Interviewer: The target is a predicted transcriptional regulator from Thermoleophilaceae: MAAPKKELDFSGELQNAVMAAVWELGEAKVDDVRNLLPRRRRPAYNTVQTVMNRLVERGLLKRTRQGNAYVYSAKLAEAEYLARTIQTRLAGASPSARRAVLVNLVGELESDDLDELARYANRIRRARGKAGS

The starting minibinder is: SSDEAKRALRLLAKIARKIADIFGDDGLKSLASAFRKRAESSTPSELEAAAEDLVDFVSDILSSLSSS

The two are predicted to dock like this:
């Protein structure tokens, strides 16, 4: 079911923008994040705060108290966020939907692309093993 | 190499975009596009780090697709 994702026009875009802002800043208060958002579309303080606290609840950000305010930092790197989002989408899909994804990927990707990716991943794992000694 | 890392990140972005298209997920489309754009503009060391972070997730994604 290609369910209703149109409600993400603002909230989904805002979530991604907030994560991007925290990654860029390293540590950020709510207003620091707000100041990186486009002025024309800048949400109210409470709206940004609500999104950032929701991201803490979901394990994507962490926060610590500094005086009268919270300071937020990312728990996940940007690449990990993308990968986690992909996994979540697939985990919520039926077996038939996951199979449809595979069929479409084979039809769109060259078979050697997947082999190349697998070879690269194996190379990285071997390098980790040598470095771990 | 950074060339290998860039190709890996491009491929992951392509995979993410195809998944987004199949599910009609506009948020994931936007995220995949932004990630691809960043992969094109990153330094060699940033590319290597990002690719290393993704190796396990790529393996998990491919396994998840194969098991269905």
């Amino acid at each position: 079911m290609a369910a209703p994702k149109k409600e993400l026009d603002f909230s989904g875009e805002l979530q991604n923008a907030v994560m991007a802002a925290v990654w860029e800043l390293g540590e950020a208060k709510v207003d620091d994040v707000r100041n990186l958002l486009p002025r024309r579309r800048r949400p109210a303080y409470n709206t940004v705060q609500t999104v950032m606290n929701r991201l803490v609840e979901r394990g994507l950000l962490k926060r610590t108290r500094q005086g009268n305010a919270y300071v937020y930092s990312a728990k996940l790197a940007e690449a990990e966020y993308l990968a986690r989002t992909i996994q979540t989408r697939l985990a919520g899909a039926s077996p038939s939907a996951r199979r449809a994804v595979l069929v479409n990927l084979v039809g769109e990707l060259e078979s050697d692309d997947l082999d190349e990716l697998a070879r690269y991943a194996n190379r990285i794992r071997r390098a980790r093993g040598k470095a771990g000694s | 190499s950074s060339d290998e890392a860039k190709r890996a990140l491009r491929l992951l972005a392509k995979i993410a975009r195809k998944i987004a298209d199949i599910f009609g997920d506009d948020g994931l489309k936007s995220l995949a596009s932004a990630f691809r754009k960043r992969a094109e503009s990153s330094t060699p060391s940033e590319l290597e780090a990002a690719a290393e972070d993704l190796v396990d997730f790529v393996s998990d994604i491919l396994s998840s697709l194969s098991s269905s």

Designer: All structures and binding effects here are computed predictions, not laboratory measurements.

Interviewer: What happens with methionine in place of the binder's Phe23, valine in place of Leu31 and glutamine in place of Leu54?

Designer: On the target, Phe23 touches Ala93 and Val101, Leu31 meets Tyr81, Leu82 and Thr85, and Leu54 meets Ala79. Predicted affinity decreases. No reliable pose emerges, perhaps because several nonpolar contacts weaken together.

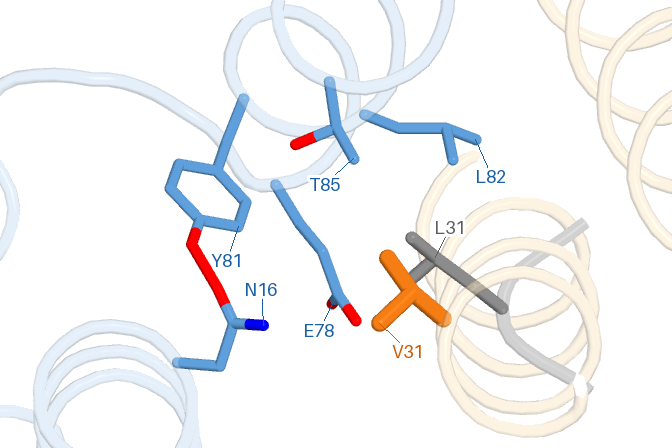
Valine in place of Leu31 near target Tyr81 and Leu82, with the old side chain gray, the new orange and target residues blue. Here and below, any dashes link polar atoms that lie close in one sampled model; the text counts only contacts that most of the models share.

Interviewer: And glutamine in place of Glu4, with phenylalanine in place of Leu31?

Designer: Glu4 touches target Tyr120 and pairs with Arg123; Leu31 lies against target Tyr81. Both mutations are predicted to be tolerated together, but neither is kept. Glutamine hydrogen-bonds to Arg123 and phenylalanine reaches target Trp23, apparently an even trade.

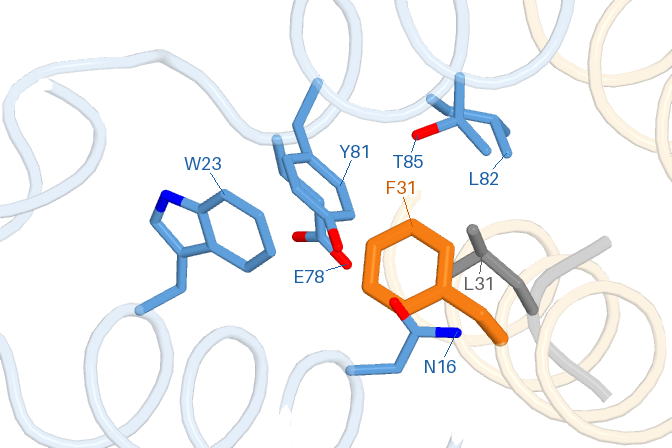
Phenylalanine in place of Leu31 near target Trp23 and Tyr81.

Interviewer: Serine in place of Ala16 and leucine in place of Ile61?

Designer: Ala16 touches target Leu82 and Ile86, while Ile61 has no consistent partner. Predicted affinity is about unchanged, so the working design stands. Serine retains Leu82, and leucine only grazes target Leu90.

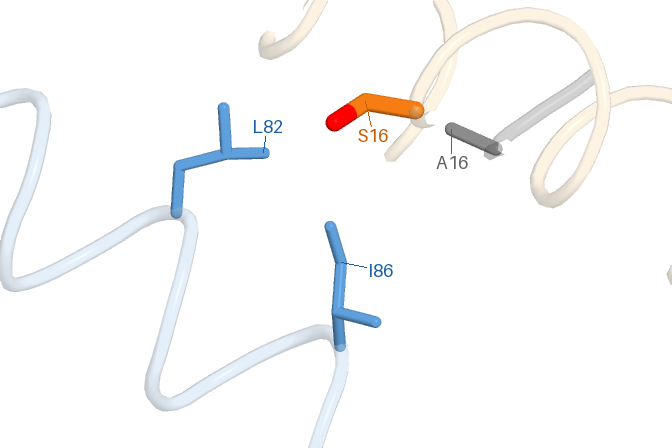
Serine in place of Ala16 near target Leu82 and Ile86.

Interviewer: What about threonine in place of Ile19 and arginine in place of Asp25?

Designer: Ile19 contacts target Leu90, and Asp25 forms a salt bridge with target Arg89. The variant is a poorer predicted binder. Its placement is uncertain, but arginine could repel Arg89.

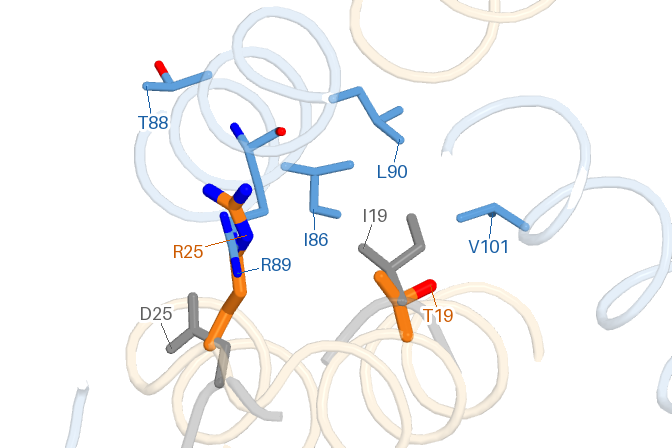
Threonine in place of Ile19 and arginine in place of Asp25, overlaid on the earlier pose near target Arg89 and Leu90.

Interviewer: Arginine in place of Ala16, glutamate in place of Ala51 and proline in place of Phe57?

Designer: Their target partners include Leu82, Tyr120 and Gln87, respectively. This is predicted to be very damaging, leaving no dependable pose. Proline may disrupt the third helix, and arginine may crowd a nonpolar patch.

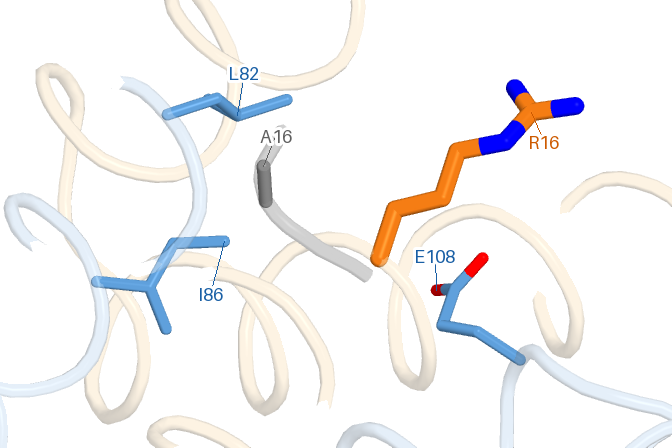
Arginine in place of Ala16, overlaid on the earlier pose near target Leu82 and Ile86.

Interviewer: Asparagine in place of both Phe35 and Ser68, with leucine in place of Phe57?

Designer: On the target, Phe35 covers Ala79 and Leu82, Ser68 brushes Arg99, and Phe57 meets Ala83 and Gln87. The set is expected to hurt. Docking is unclear, though polar asparagine probably replaces Phe35 poorly.

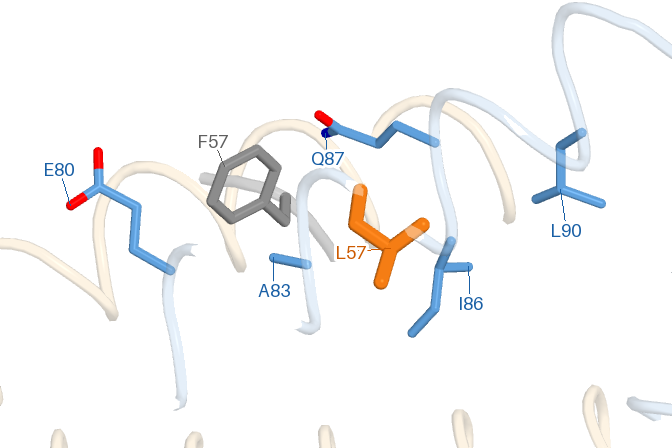
Leucine in place of Phe57 near target Ala83 and Gln87.

Interviewer: Methionine in place of Ile19, tyrosine in place of Phe35 and glutamine in place of Leu54?

Designer: Ile19 touches target Leu90, and the others share target Ala79. Predicted affinity decreases, without a trustworthy pose. Added polarity around Ala79 may be unfavorable.

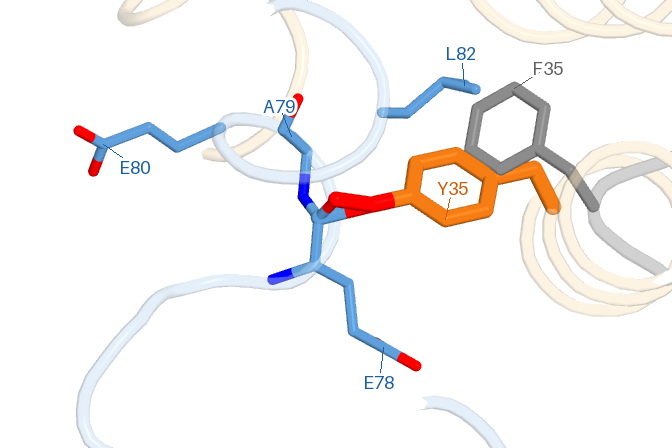
Tyrosine in place of Phe35 near target Ala79 and Leu82.

Interviewer: How about aspartate in place of Glu4, serine in place of Asp25 and phenylalanine in place of Val55?

Designer: The acids pair with target Arg123 and Arg89; Val55 meets target Ala121, Ile124 and Arg125. These mutations are expected to reduce affinity. The pose is unresolved, so weakened salt bridges are only a guess.

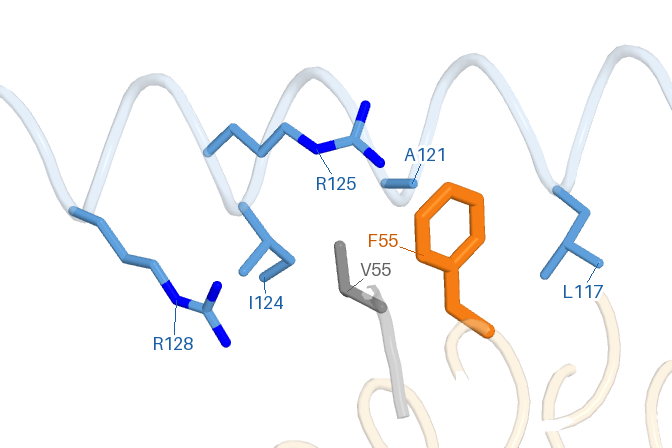
Phenylalanine in place of Val55, overlaid on the earlier pose near target Ala121 and Ile124.

Interviewer: Tyrosine in place of Glu4 and arginine in place of Ala51?

Designer: Both original residues touch target Tyr120. This variant is a better predicted binder and becomes the working design. Tyrosine keeps Tyr120 and hydrogen-bonds to target Arg123, while binder Lys14 gains a salt bridge to target Asp113. That may outweigh placing the new arginine near Arg123's like charge.

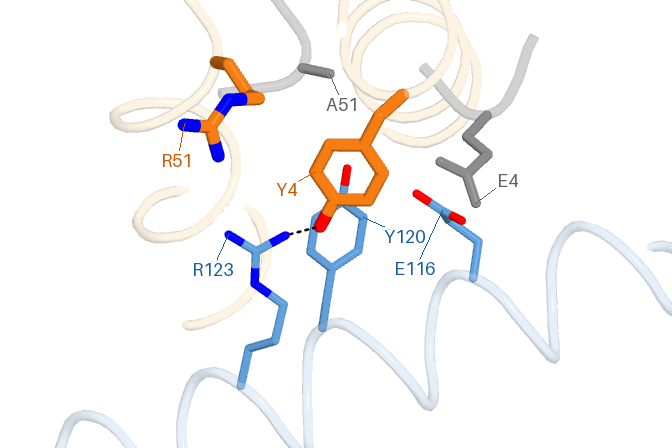
Tyrosine in place of Glu4 and arginine in place of Ala51 near target Tyr120 and Arg123.

Interviewer: Then glutamine in place of Tyr4, threonine in place of Asp53 and phenylalanine in place of Val55?

Designer: Tyr4 and Val55 both touch target Tyr120; Asp53 lacks a stable contact. Predicted affinity increases, and all three carry forward. On the target, glutamine merely brushes Glu116, threonine meets Ala79 and Glu80, and phenylalanine spans Tyr120, Arg123 and Ile124. Broader packing and less negative charge near Glu80 plausibly contribute.

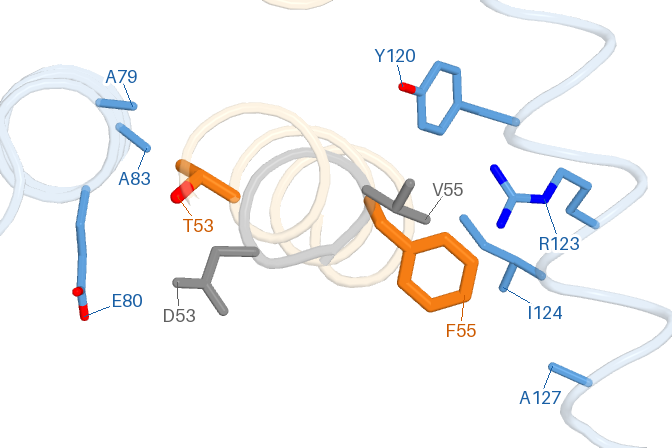
Phenylalanine in place of Val55 and threonine in place of Asp53, with target Glu80, Tyr120 and Ile124.

Interviewer: Valine in place of Ala8, isoleucine in place of Leu11 and leucine in place of Glu52?

Designer: Ala8 grazes target Tyr120, Leu11 contacts target Asp113, Glu116 and Leu117, and Glu52 has no lasting partner. The combination is expected to hurt badly. Valine meets Tyr120, isoleucine keeps Leu11's partners and leucine reaches target Arg128, so these contacts don't explain the drop.

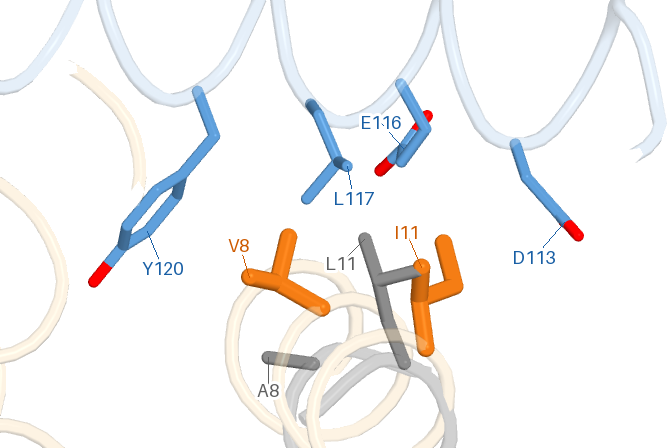
Isoleucine in place of Leu11 and valine in place of Ala8 near target Leu117 and Tyr120.

Interviewer: Tryptophan in place of both Lys18 and Leu65, plus methionine in place of Thr53?

Designer: On the target, Lys18 pairs with Glu108 and touches Leu105, Thr53 meets Ala79 and Glu80, and Leu65 contacts Arg99 and Leu102. Predicted affinity decreases sharply. The binder shifts, and its Trp18 meets target Asn104 instead. Added bulk and the lost salt bridge are plausible causes.

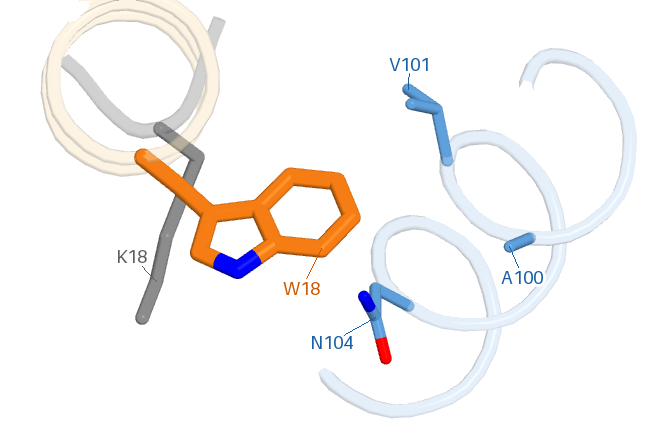
Tryptophan in place of Lys18 near target Asn104, with the old binder overlaid on the new pose.

Interviewer: Glycine in place of Asp25, leucine in place of Phe35 and histidine in place of Arg38?

Designer: Asp25 and Arg38 form salt bridges with target Arg89 and Glu78; Phe35 covers target Glu78, Ala79 and Leu82. This is a much poorer predicted binder, with no convincing placement. Losing both charges may contribute.

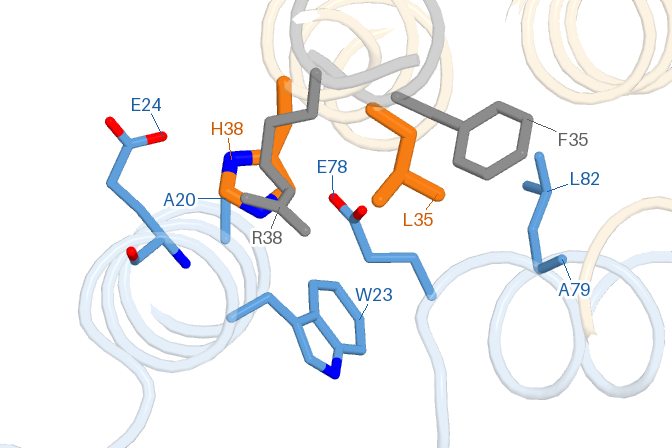
Histidine in place of Arg38 and leucine in place of Phe35 near target Trp23 and Glu78.

Interviewer: What if leucine in place of Phe35 accompanies tryptophan in place of Phe57 and threonine in place of Asp60?

Designer: Phe35 covers that same patch, Phe57 touches target Ile86 and Gln87, and Asp60 hydrogen-bonds to Gln87. The set is expected to reduce affinity greatly. Most partners remain, though binder Phe23 loses target Leu90; the cause is unclear.

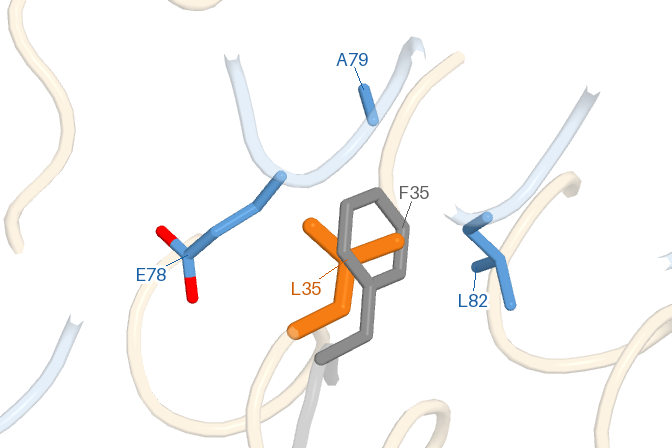
Leucine in place of Phe35 near target Glu78, Ala79 and Leu82.

Interviewer: Threonine in place of Arg7, tryptophan in place of Phe35 and serine in place of Phe55?

Designer: On the target, Arg7 pairs with Glu116, Phe35 covers the Leu82 patch, and Phe55 spans Tyr120, Arg123 and Ile124. This is predicted to be severely damaging. Tryptophan keeps the patch, but threonine forfeits the salt bridge and serine retains only Tyr120, probably loosening the hold on that helix.

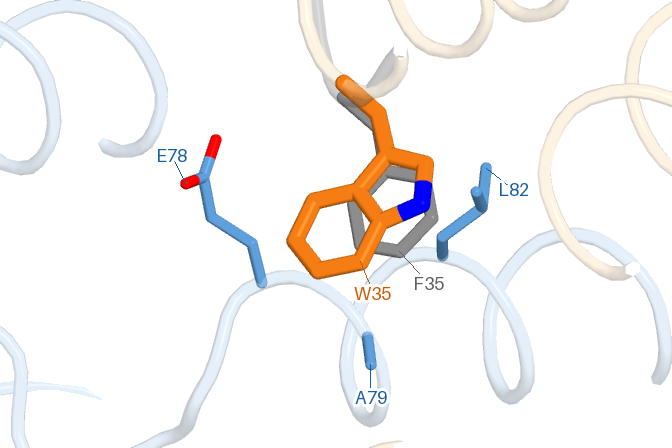
Tryptophan in place of Phe35 near target Glu78, Ala79 and Leu82.

Interviewer: Methionine in place of Ala8, isoleucine in place of Leu11 and leucine in place of Phe57?

Designer: On the target, Ala8 skims Tyr120, Leu11 meets Asp113, Glu116 and Leu117, and Phe57 touches Ile86 and Gln87. The mutations are expected to enhance affinity and join the working design. Isoleucine and leucine keep those partners, while methionine reaches Glu116, Leu117 and Tyr120. Its flexible chain may fill space that the earlier valine cannot, although no variant isolates it.

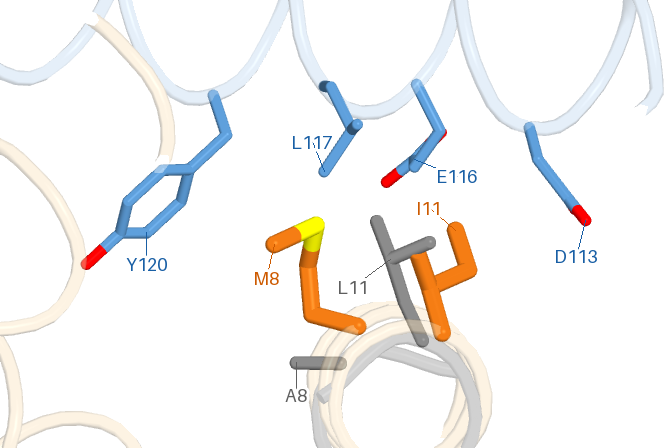
Isoleucine in place of Leu11 and methionine in place of Ala8 near target Leu117 and Tyr120.

Interviewer: Tyrosine in place of Ala34, methionine in place of Leu54 and glutamate in place of Asp56?

Designer: On the target, Ala34 grazes Glu78, Leu54 now rests against Tyr120, and Asp56 brushes Gln87 and Arg128. Predicted affinity decreases steeply. Tyrosine reaches target Trp23 and hydrogen-bonds to Glu78, but the binder moves and its Met8 loses its packing, possibly the greater cost.

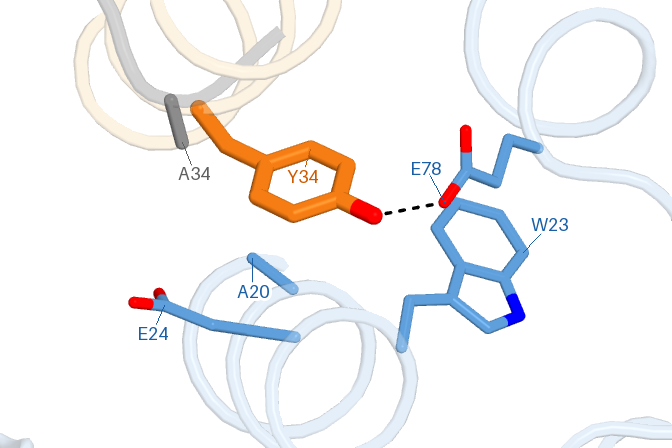
Tyrosine in place of Ala34 near target Trp23 and Glu78.

Interviewer: Alanine in place of Leu9 and tyrosine in place of Leu31?

Designer: Leu9 skims target Ala79, and Leu31 touches target Asn16 and Tyr81. The pair is expected to hurt. Tyrosine gains contacts, including target Trp23 and Glu78, but alanine has no regular partner. The binder's first helix also loses some packing against target Glu116 and Leu117, which may outweigh the gains.

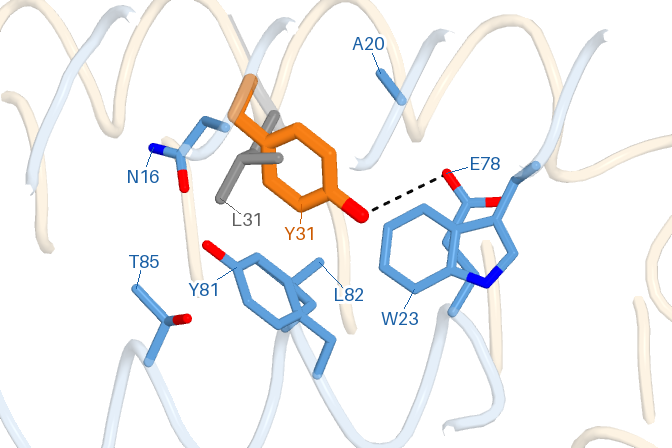
Tyrosine in place of Leu31 near target Trp23, Glu78 and Tyr81.

Interviewer: Which design comes out best?

Designer: The one carrying Gln4, Met8, Ile11, Arg51, Thr53, Phe55 and Leu57, a far better predicted binder than the start: SSDQAKRMLRILAKIARKIADIFGDDGLKSLASAFRKRAESSTPSELEAARETLFDLVSDILSSLSSS

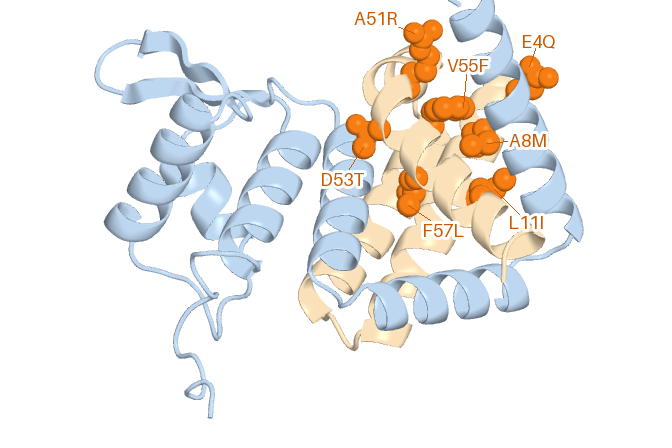
The final complex, target pale blue and binder pale orange, with side chains that differ from the start as orange spheres.

Interviewer: What does this target want from a binder?

Designer: The predictions favor nonpolar packing along its helices: flexible Met8 and branched Ile11 against target Leu117, aromatic Phe55 against target Ile124, Phe35 over target Ala79 and Leu82, and Phe23 beside target Leu90 and Val101. They also favor complementary charges, with binder Lys14, Lys18, Asp25 and Arg38 facing target Asp113, Glu108, Arg89 and Glu78, respectively, and neutral Thr53 beside target Glu80.

They disfavor combinations that replace binder Phe35, remove the charges at positions 18, 25 or 38, put proline in a helix, or add bulk that shifts the pose. Because the mutations come in groups, these preferences remain inferences.